# Reading a minibinder interface on a halobacterial ester cyclase

The target is an ester cyclase from Halobacteria, or possibly one domain of it: MTETNTAQSEQVARDFVAWENGDDSKIDVVSESLDMYNPGLPNGEAHHREEVAAYLYESRAAFPDAAFLIEEIVADDNVILAELTVRGTHQGEFKGIPPTGRRVEFGAMARYVVADGKVEECHVYYDTKTLANQLGLTFPTVLGQLPKLILRKLKAKL

The starting design is a 66-residue minibinder: SMTPKEQFRAARRRLVPEILEILRELFADIDVLPGGPYDPEFVAEVARKLRRLLDALFDALERVVP

Backbone model:
């Protein structure tokens, strides 16, 4: 019984990652009351499925080739832990920052809690400095990016 | 009517502050990213250096306006 529930919960989490990767047919595994904790979110958290989906749409607009790849997954009953590779190319506006054109690829850990065949809670952990470095937004690389980023912001205002 | 130099100066008076504001907006947006904010004094120093660069550039350009 526990092993069957574990396997079912693991598949729900895999389907949730597929939904995050753009497979809209998997929306039924996403709880309407989903709580997500992710350093990339405004204030680090989002609540309800609609708010999380809005974040994903914004992220996909900024990184059209975004992909979340499961490297390893471990499940125990209704709790699933996954190691992910996150990658994409910064080709659209992201949190007010014009596209840098830079590629990101970094490791993340995620914890999913499954109830009633749906992901109810998701916590994502990754090195936020790694992401900022890869986008070229840390010192001193940011200084070399300023002319391009200023020009793109100026053009957007015209 | 304004001369070409007067038109250049008017455009410069509008553009330089806008570029400096965009710089501040960029650092404020970067500050929202995880990994912590830039020191406000660092941002102010970058803004002062950019202002000096823009002034030198526009001074040089103005000399070739008819």
């Amino acid at each position: 019984m526990t092993e069957t529930n574990t396997a079912q919960s693991e598949q729900v989490a895999r389907d949730f990652v597929a939904w995050e990767n753009g497979d809209d047919s998997k929306i039924d595994v996403v709880s309407e009351s989903l709580d997500m904790y992710n350093p990339g979110l405004p204030n680090g958290e989002a609540h309800h499925r609609e708010e999380v989906a809005a974040y994903l749409y914004e992220s996909r607009a900024a990184f059209p080739d975004a992909a979340f790849l499961i490297e390893e997954i471990v499940a125990d009953d209704n709790v699933i832990l996954a190691e992910l590779t996150v990658r994409g190319t910064h080709q659209g506006e992201f949190k007010g920052i014009p596209p840098t054109g830079r590629r990101v690829e970094f490791g993340a850990m995620a914890r999913y809690v499954v109830a009633d065949g749906k992901v109810e809670e998701c916590h994502v952990y990754y090195d936020t400095k790694t992401l900022a470095n890869q986008l070229g937004l840390t010192f001193p690389t940011v200084l070399g990016q300023l002319p391009k980023l200023i020009l793109r912001k100026l053009k957007a205002k015209l | 009517s304004m001369t070409p130099k007067e038109q250049f100066r008017a455009a410069r008076r509008r553009l330089v502050p806008e570029i400096l504001e965009i710089l501040r907006e960029l650092f404020a947006d970067i500050d929202v990213l995880p990994g912590g904010p830039y020191d406000p004094e660092f941002v102010a120093e970058v803004a002062r250096k950019l202002r000096r660069l823009l002034d030198a550039l526009f001074d040089a350009l103005e000399r070739v306006v008819p």

The site combines a helical stretch of the target, rich in leucine and lysine from Leu146 to Lys157, with loop segments around Phe94 to Ile97 and Leu137 to Phe139. The binder lays its first helix across this surface and adds contacts from the following loop and second helix.

All structures here are predicted, and every effect comes from comparing computed interfaces, not from measurement. Each step mutates the baseline, meaning the best design so far, and is judged against it.

## 1. I30V

The binder's Ile30, in the first helix, rests against the target's Ile97 and Leu137. What happens when valine takes its place?

Predicted binding is sharply reduced, and the mutation is dropped. The variant cannot be placed reliably on the target, so its contacts are unknown. Valine is just one carbon smaller, which suggests that this hydrophobic patch needs isoleucine's full reach.

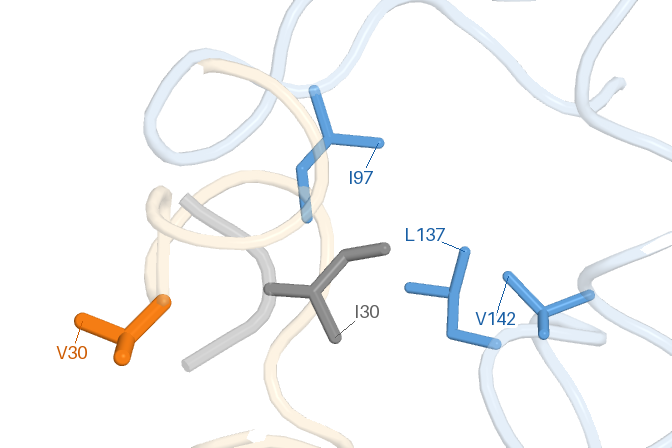
I30V laid onto the baseline's pose, with the old side chain in gray, the new one in orange, and the target's Ile97, Leu137 and Val142 in blue. Dashes in these pictures mark polar contacts in a single prediction; the text goes by what most predictions agree on, which may be fewer bonds.

## 2. D29F

Asp29 of the binder touches the target's Gly96 and forms a salt bridge with its Lys153. How does phenylalanine fare here?

The variant is expected to be a much weaker binder, and Asp29 stays. No trustworthy binding arrangement emerges. The aromatic ring cannot pair with lysine as a carboxylate does, and it may also crowd the target's loop.

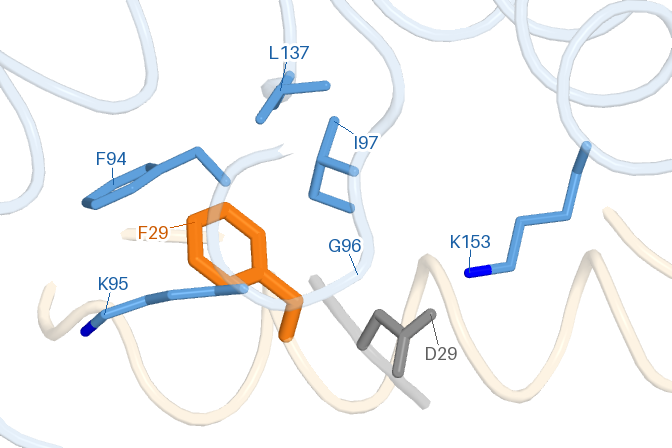
D29F near the target's Gly96, Ile97 and Lys153.

## 3. L26V

The binder's Leu26 lies against Leu149, Ile150 and Lys153 on the target helix. What does a change to valine do?

It reduces predicted binding, so the baseline stands. Of those partners, Val26 retains only Leu149. The binder's Glu25 gains contact with the target's Lys153, while its Glu18 loses the target's Leu154. The shorter side chain probably leaves the space along the helix underfilled.

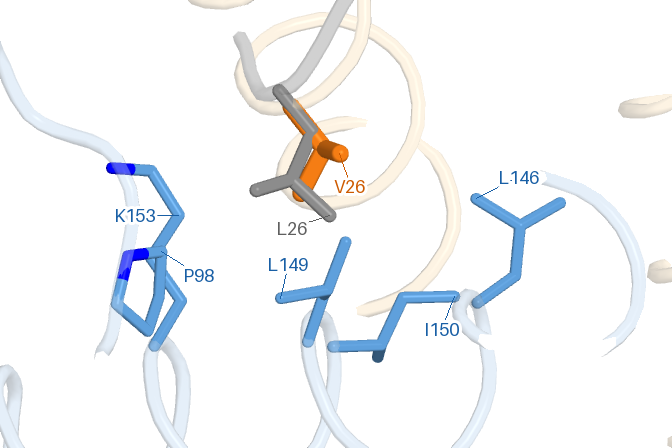
L26V beside the target's Leu149, Ile150 and Lys153.

## 4. P37L

Pro37, in the loop between the binder's helices, has no lasting contact with the target. What follows from substituting leucine?

Predicted binding is improved, and P37L enters the baseline. Leu37 reaches the target's Lys129 and Thr138, and the binder's Pro34 picks up the target's Ala132. Lysine and threonine both have nonpolar portions, which the longer leucine can plausibly cover.

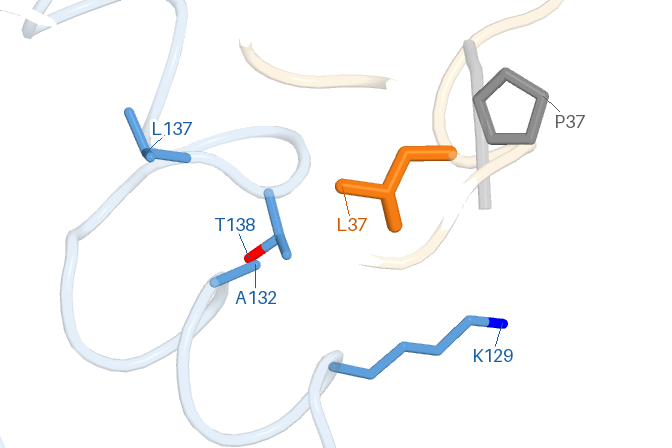
P37L with the target's Lys129, Ala132 and Thr138.

## 5. F27V

In the current baseline, the binder's Phe27 meets the target's Val142 and Leu146. How does valine compare?

This variant is predicted to bind far more weakly and is set aside. Val27 keeps no consistent contact. The binder's Leu33 also loses the target's Ile97, and its Leu37 loses the target's Thr138. The large ring seems both to cover hydrophobic surface and to help seat the rest of the binder.

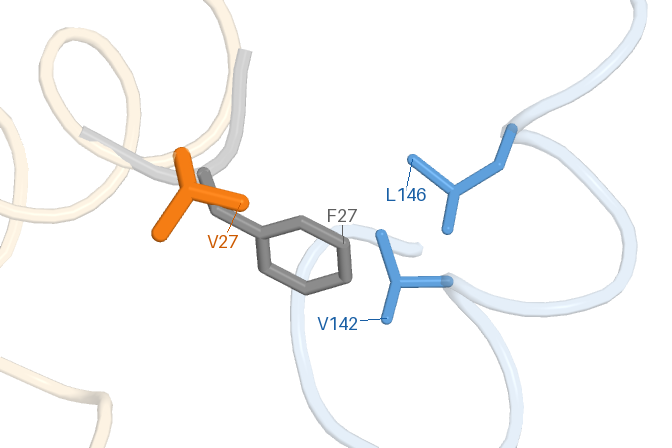
F27V facing the target's Val142 and Leu146.

## 6. E18M

The binder's Glu18, in the first helix, leans on the target's Leu154. What is the effect of methionine?

The result is expected to be a stronger binder, and E18M is carried forward alongside P37L. Met18 touches the same leucine, so no new partner explains the gain. A flexible, nonpolar side chain is probably a better neighbor for leucine than a charged one.

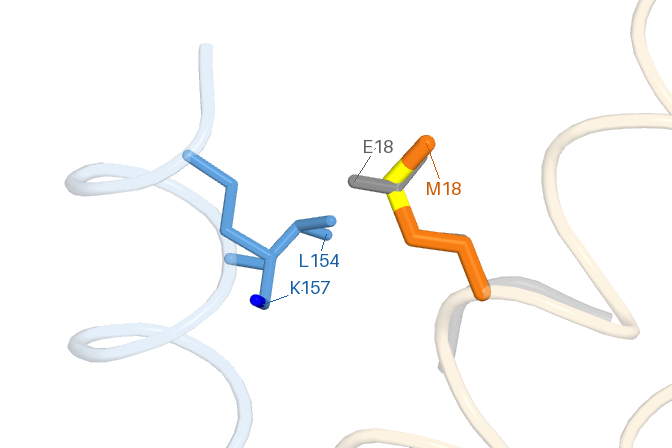
E18M next to the target's Leu154 and Lys157.

## 7. L26A

The binder's Leu26 now contacts the target's Leu149 and Lys153. What if it becomes alanine?

Predicted binding falls steeply, and leucine is retained. The model finds no dependable position for the variant on the target. Alanine removes more of the side chain than valine does and costs more, consistent with a need for hydrophobic bulk here.

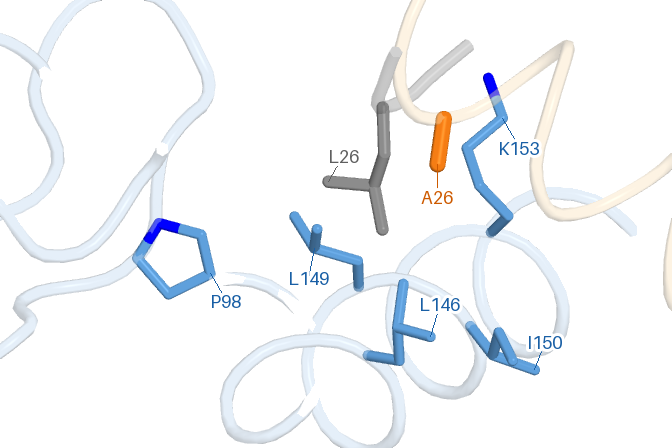
L26A with the target's Leu146, Leu149, Ile150 and Lys153.

## 8. E25D

Glu25 of the binder forms a salt bridge with the target's Lys157. How does aspartate, with the same charge on a shorter side chain, perform?

Predicted binding is essentially unchanged, and the baseline keeps Glu25. Asp25 has no persistent target contact, while the binder's Met18 now touches Lys157. Either the salt bridge contributes little or the new contact offsets its loss.

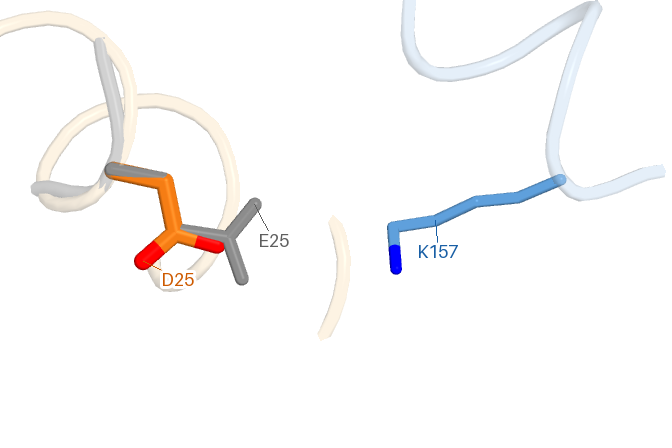
E25D near the target's Lys157.

## 9. F42V

Phe42, in the binder's second helix, sits against the target's Phe139. What does valine do at this position?

It yields a weaker predicted binder and is not adopted. Val42 makes no regular contact with the target. The binder's Val46 gains the target's Leu143, but Pro34 and Leu37 of the binder lose the target's Ala132, Lys129 and Thr138. Removing the aromatic pairing apparently unsettles the nearby loop too.

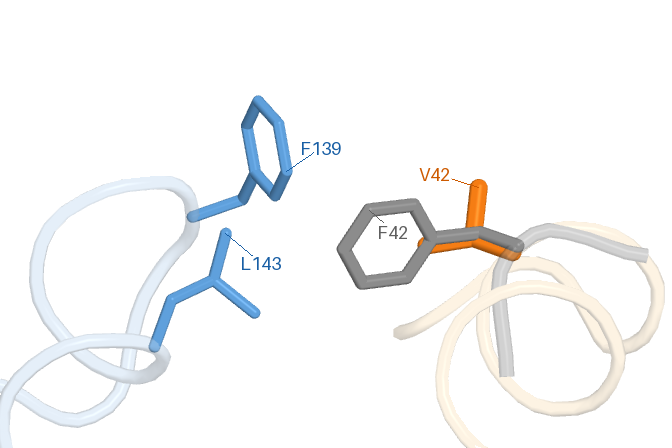
F42V with the target's Phe139 and Leu143.

## 10. E25L

The binder's Glu25 is still paired with the target's Lys157. What happens with leucine instead?

Predicted binding is greatly reduced, so Glu25 remains. The variant's placement is too uncertain to read contacts from. Losing the salt bridge is unlikely to be the whole reason, since aspartate loses it at no evident cost. Negative charge, or simply polarity, may matter beside this lysine-rich helix.

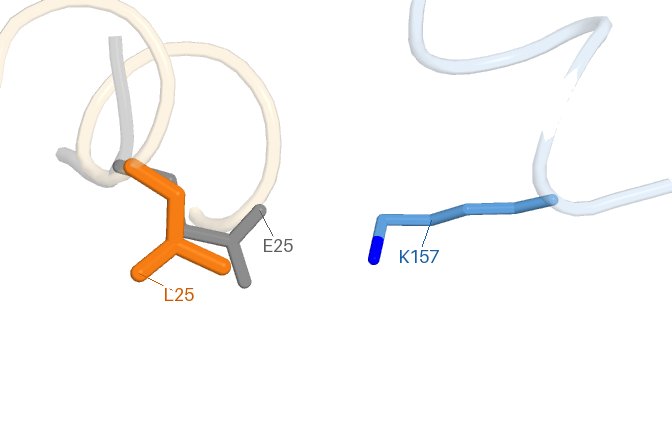
E25L laid onto the baseline's pose, beside the target's Lys157.

## 11. F42M

Can methionine stand in for the binder's Phe42, which contacts the target's Phe139?

The variant is expected to bind more weakly, and the baseline is kept. Met42 does touch Phe139, but the binder's Pro34, Leu37 and Tyr38 lose their packing against the target's Ala132, Lys129 and Phe139, respectively. Both replacements at position 42 disturb neighboring contacts, suggesting that the ring's shape matters beyond its hydrophobicity.

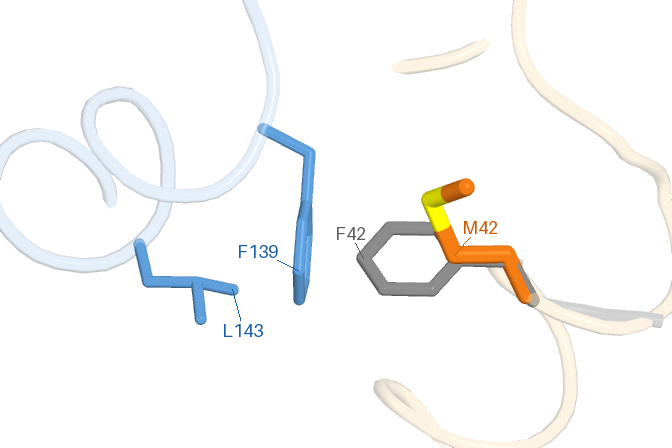
F42M beside the target's Phe139 and Leu143.

## 12. P34G

Pro34, at the end of the binder's first helix, touches the target's Thr128, Lys129 and Ala132. What comes of changing it to glycine?

Predicted binding improves, and P34G joins P37L and E18M in the baseline. Gly34 trades those contacts for a backbone hydrogen bond to Thr128. The binder's Leu37 loses the target's Thr138, and its Tyr38 stops packing against the target's Phe139. Glycine is flexible and has the backbone NH that proline lacks, and either feature could enable a bond that outweighs these losses.

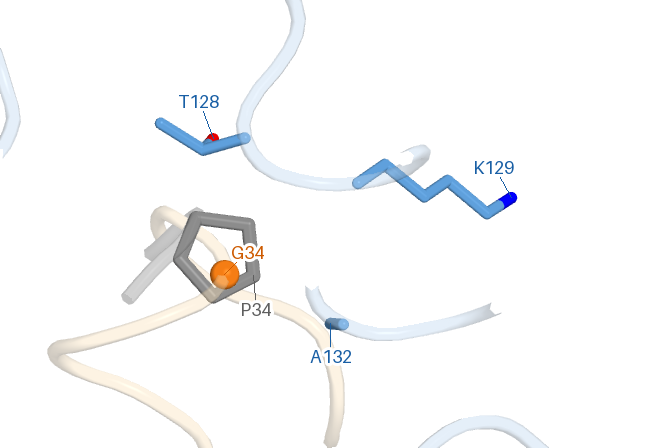
P34G with the target's Thr128, Lys129 and Ala132.

## 13. A11L

Ala11, early in the binder's first helix, makes no sustained contact with the target. What does leucine do there?

Predicted binding stays about the same, and the mutation is not kept. Leu11 has no sustained contact either, presumably because the position lies too far from the target.

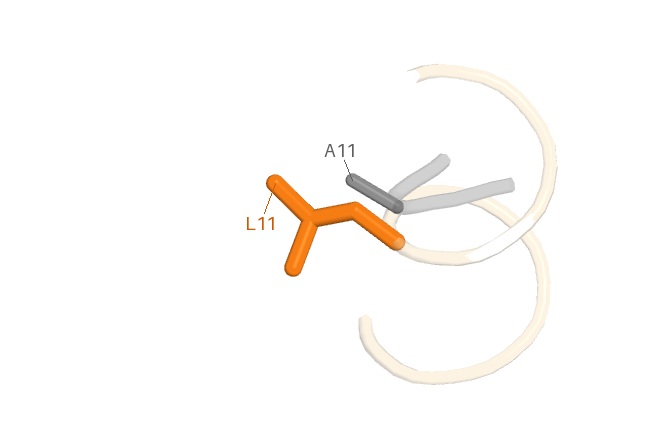
A11L, with no target residue close enough to be drawn.

## 14. L33G

The binder's Leu33 nestles against Phe94, Lys95 and Ile97 in a target loop. How does glycine fare in its place?

Predicted binding is reduced, and Leu33 stays. Gly33 only grazes the target's Pro39, Lys95 and Thr128. The binder's Met18 gains the target's Lys157, but its Ile30 loses the target's Ile97, and the hydrogen bond from Gly34 disappears. Leucine likely anchors this end of the helix.

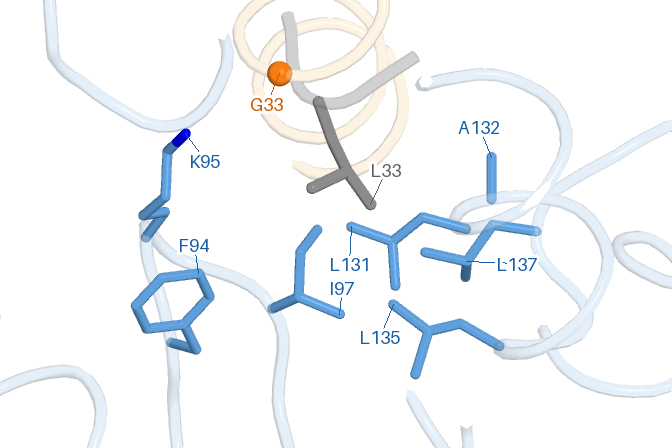
L33G near the target's Phe94, Lys95 and Ile97.

## 15. L33R

What if the binder's Leu33, with the same three loop partners, becomes arginine?

A far weaker binder is predicted, and the baseline holds. Arg33 contacts only the target's Lys95. As with glycine, the binder's Ile30 loses the target's Ile97 and Gly34 loses its hydrogen bond. The binder's Met18 and Ile19 gain the target's Lys157 and Leu154, respectively. A positive charge beside a lysine and a hydrophobic patch may be more costly than an empty space.

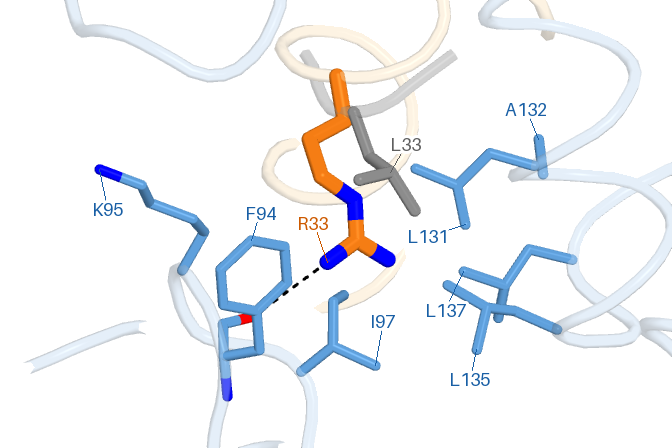
L33R near the target's Phe94, Lys95 and Ile97.

## 16. D29W

The binder's Asp29 still touches the target's Gly96 and pairs with its Lys153. What does tryptophan do here?

Predicted binding drops heavily, and the mutation is discarded. As with phenylalanine, no reliable complex is modelled. Both aromatics remove the charge and add bulk, so these steps cannot separate the two explanations.

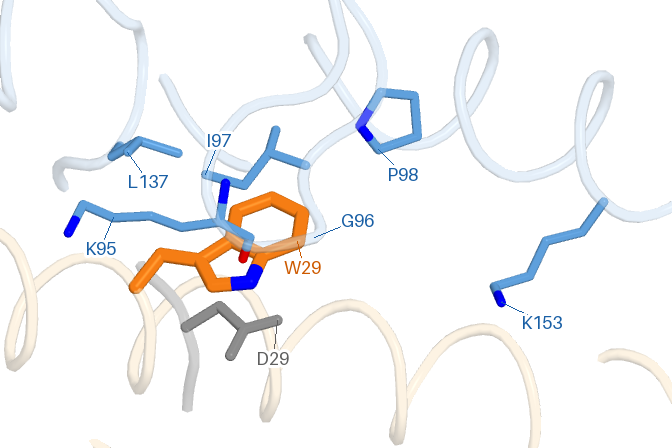
D29W with the target's Gly96, Pro98 and Lys153.

## The resulting design

The best design overall carries E18M, P34G and P37L: SMTPKEQFRAARRRLVPMILEILRELFADIDVLGGGLYDPEFVAEVARKLRRLLDALFDALERVVP

Its interface is modelled with confidence, and it is expected to be a much stronger binder than the starting design.

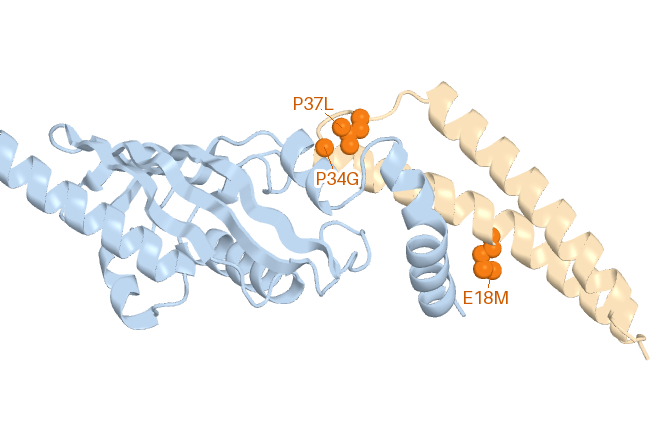
The whole final complex, with the target in pale blue, the binder in pale orange, and the side chains that differ from the start as orange spheres.

## What this target wants from a binder

The predictions favor a full-sized hydrophobic face on the binder's first helix. Leu26 and Phe27 cover the target's Leu149, Val142 and Leu146, while Ile30 and Leu33 hold its Phe94, Ile97 and Leu137. Shrinking any of the four is disfavored, as is arginine at 33. The binder's Leu15, Ile22, Leu23 and Tyr38 also make contacts, but remain untested.

Around that core, the predictions favor methionine at binder position 18 against the target's Leu154, glycine at 34 for a backbone bond to Thr128, leucine at 37 against Lys129, and phenylalanine at 42 against Phe139. Near the target's Lys153 and Lys157, they favor acidic residues: aspartate at 29 and either glutamate or aspartate at 25. Aromatics at 29 and leucine at 25 are best avoided.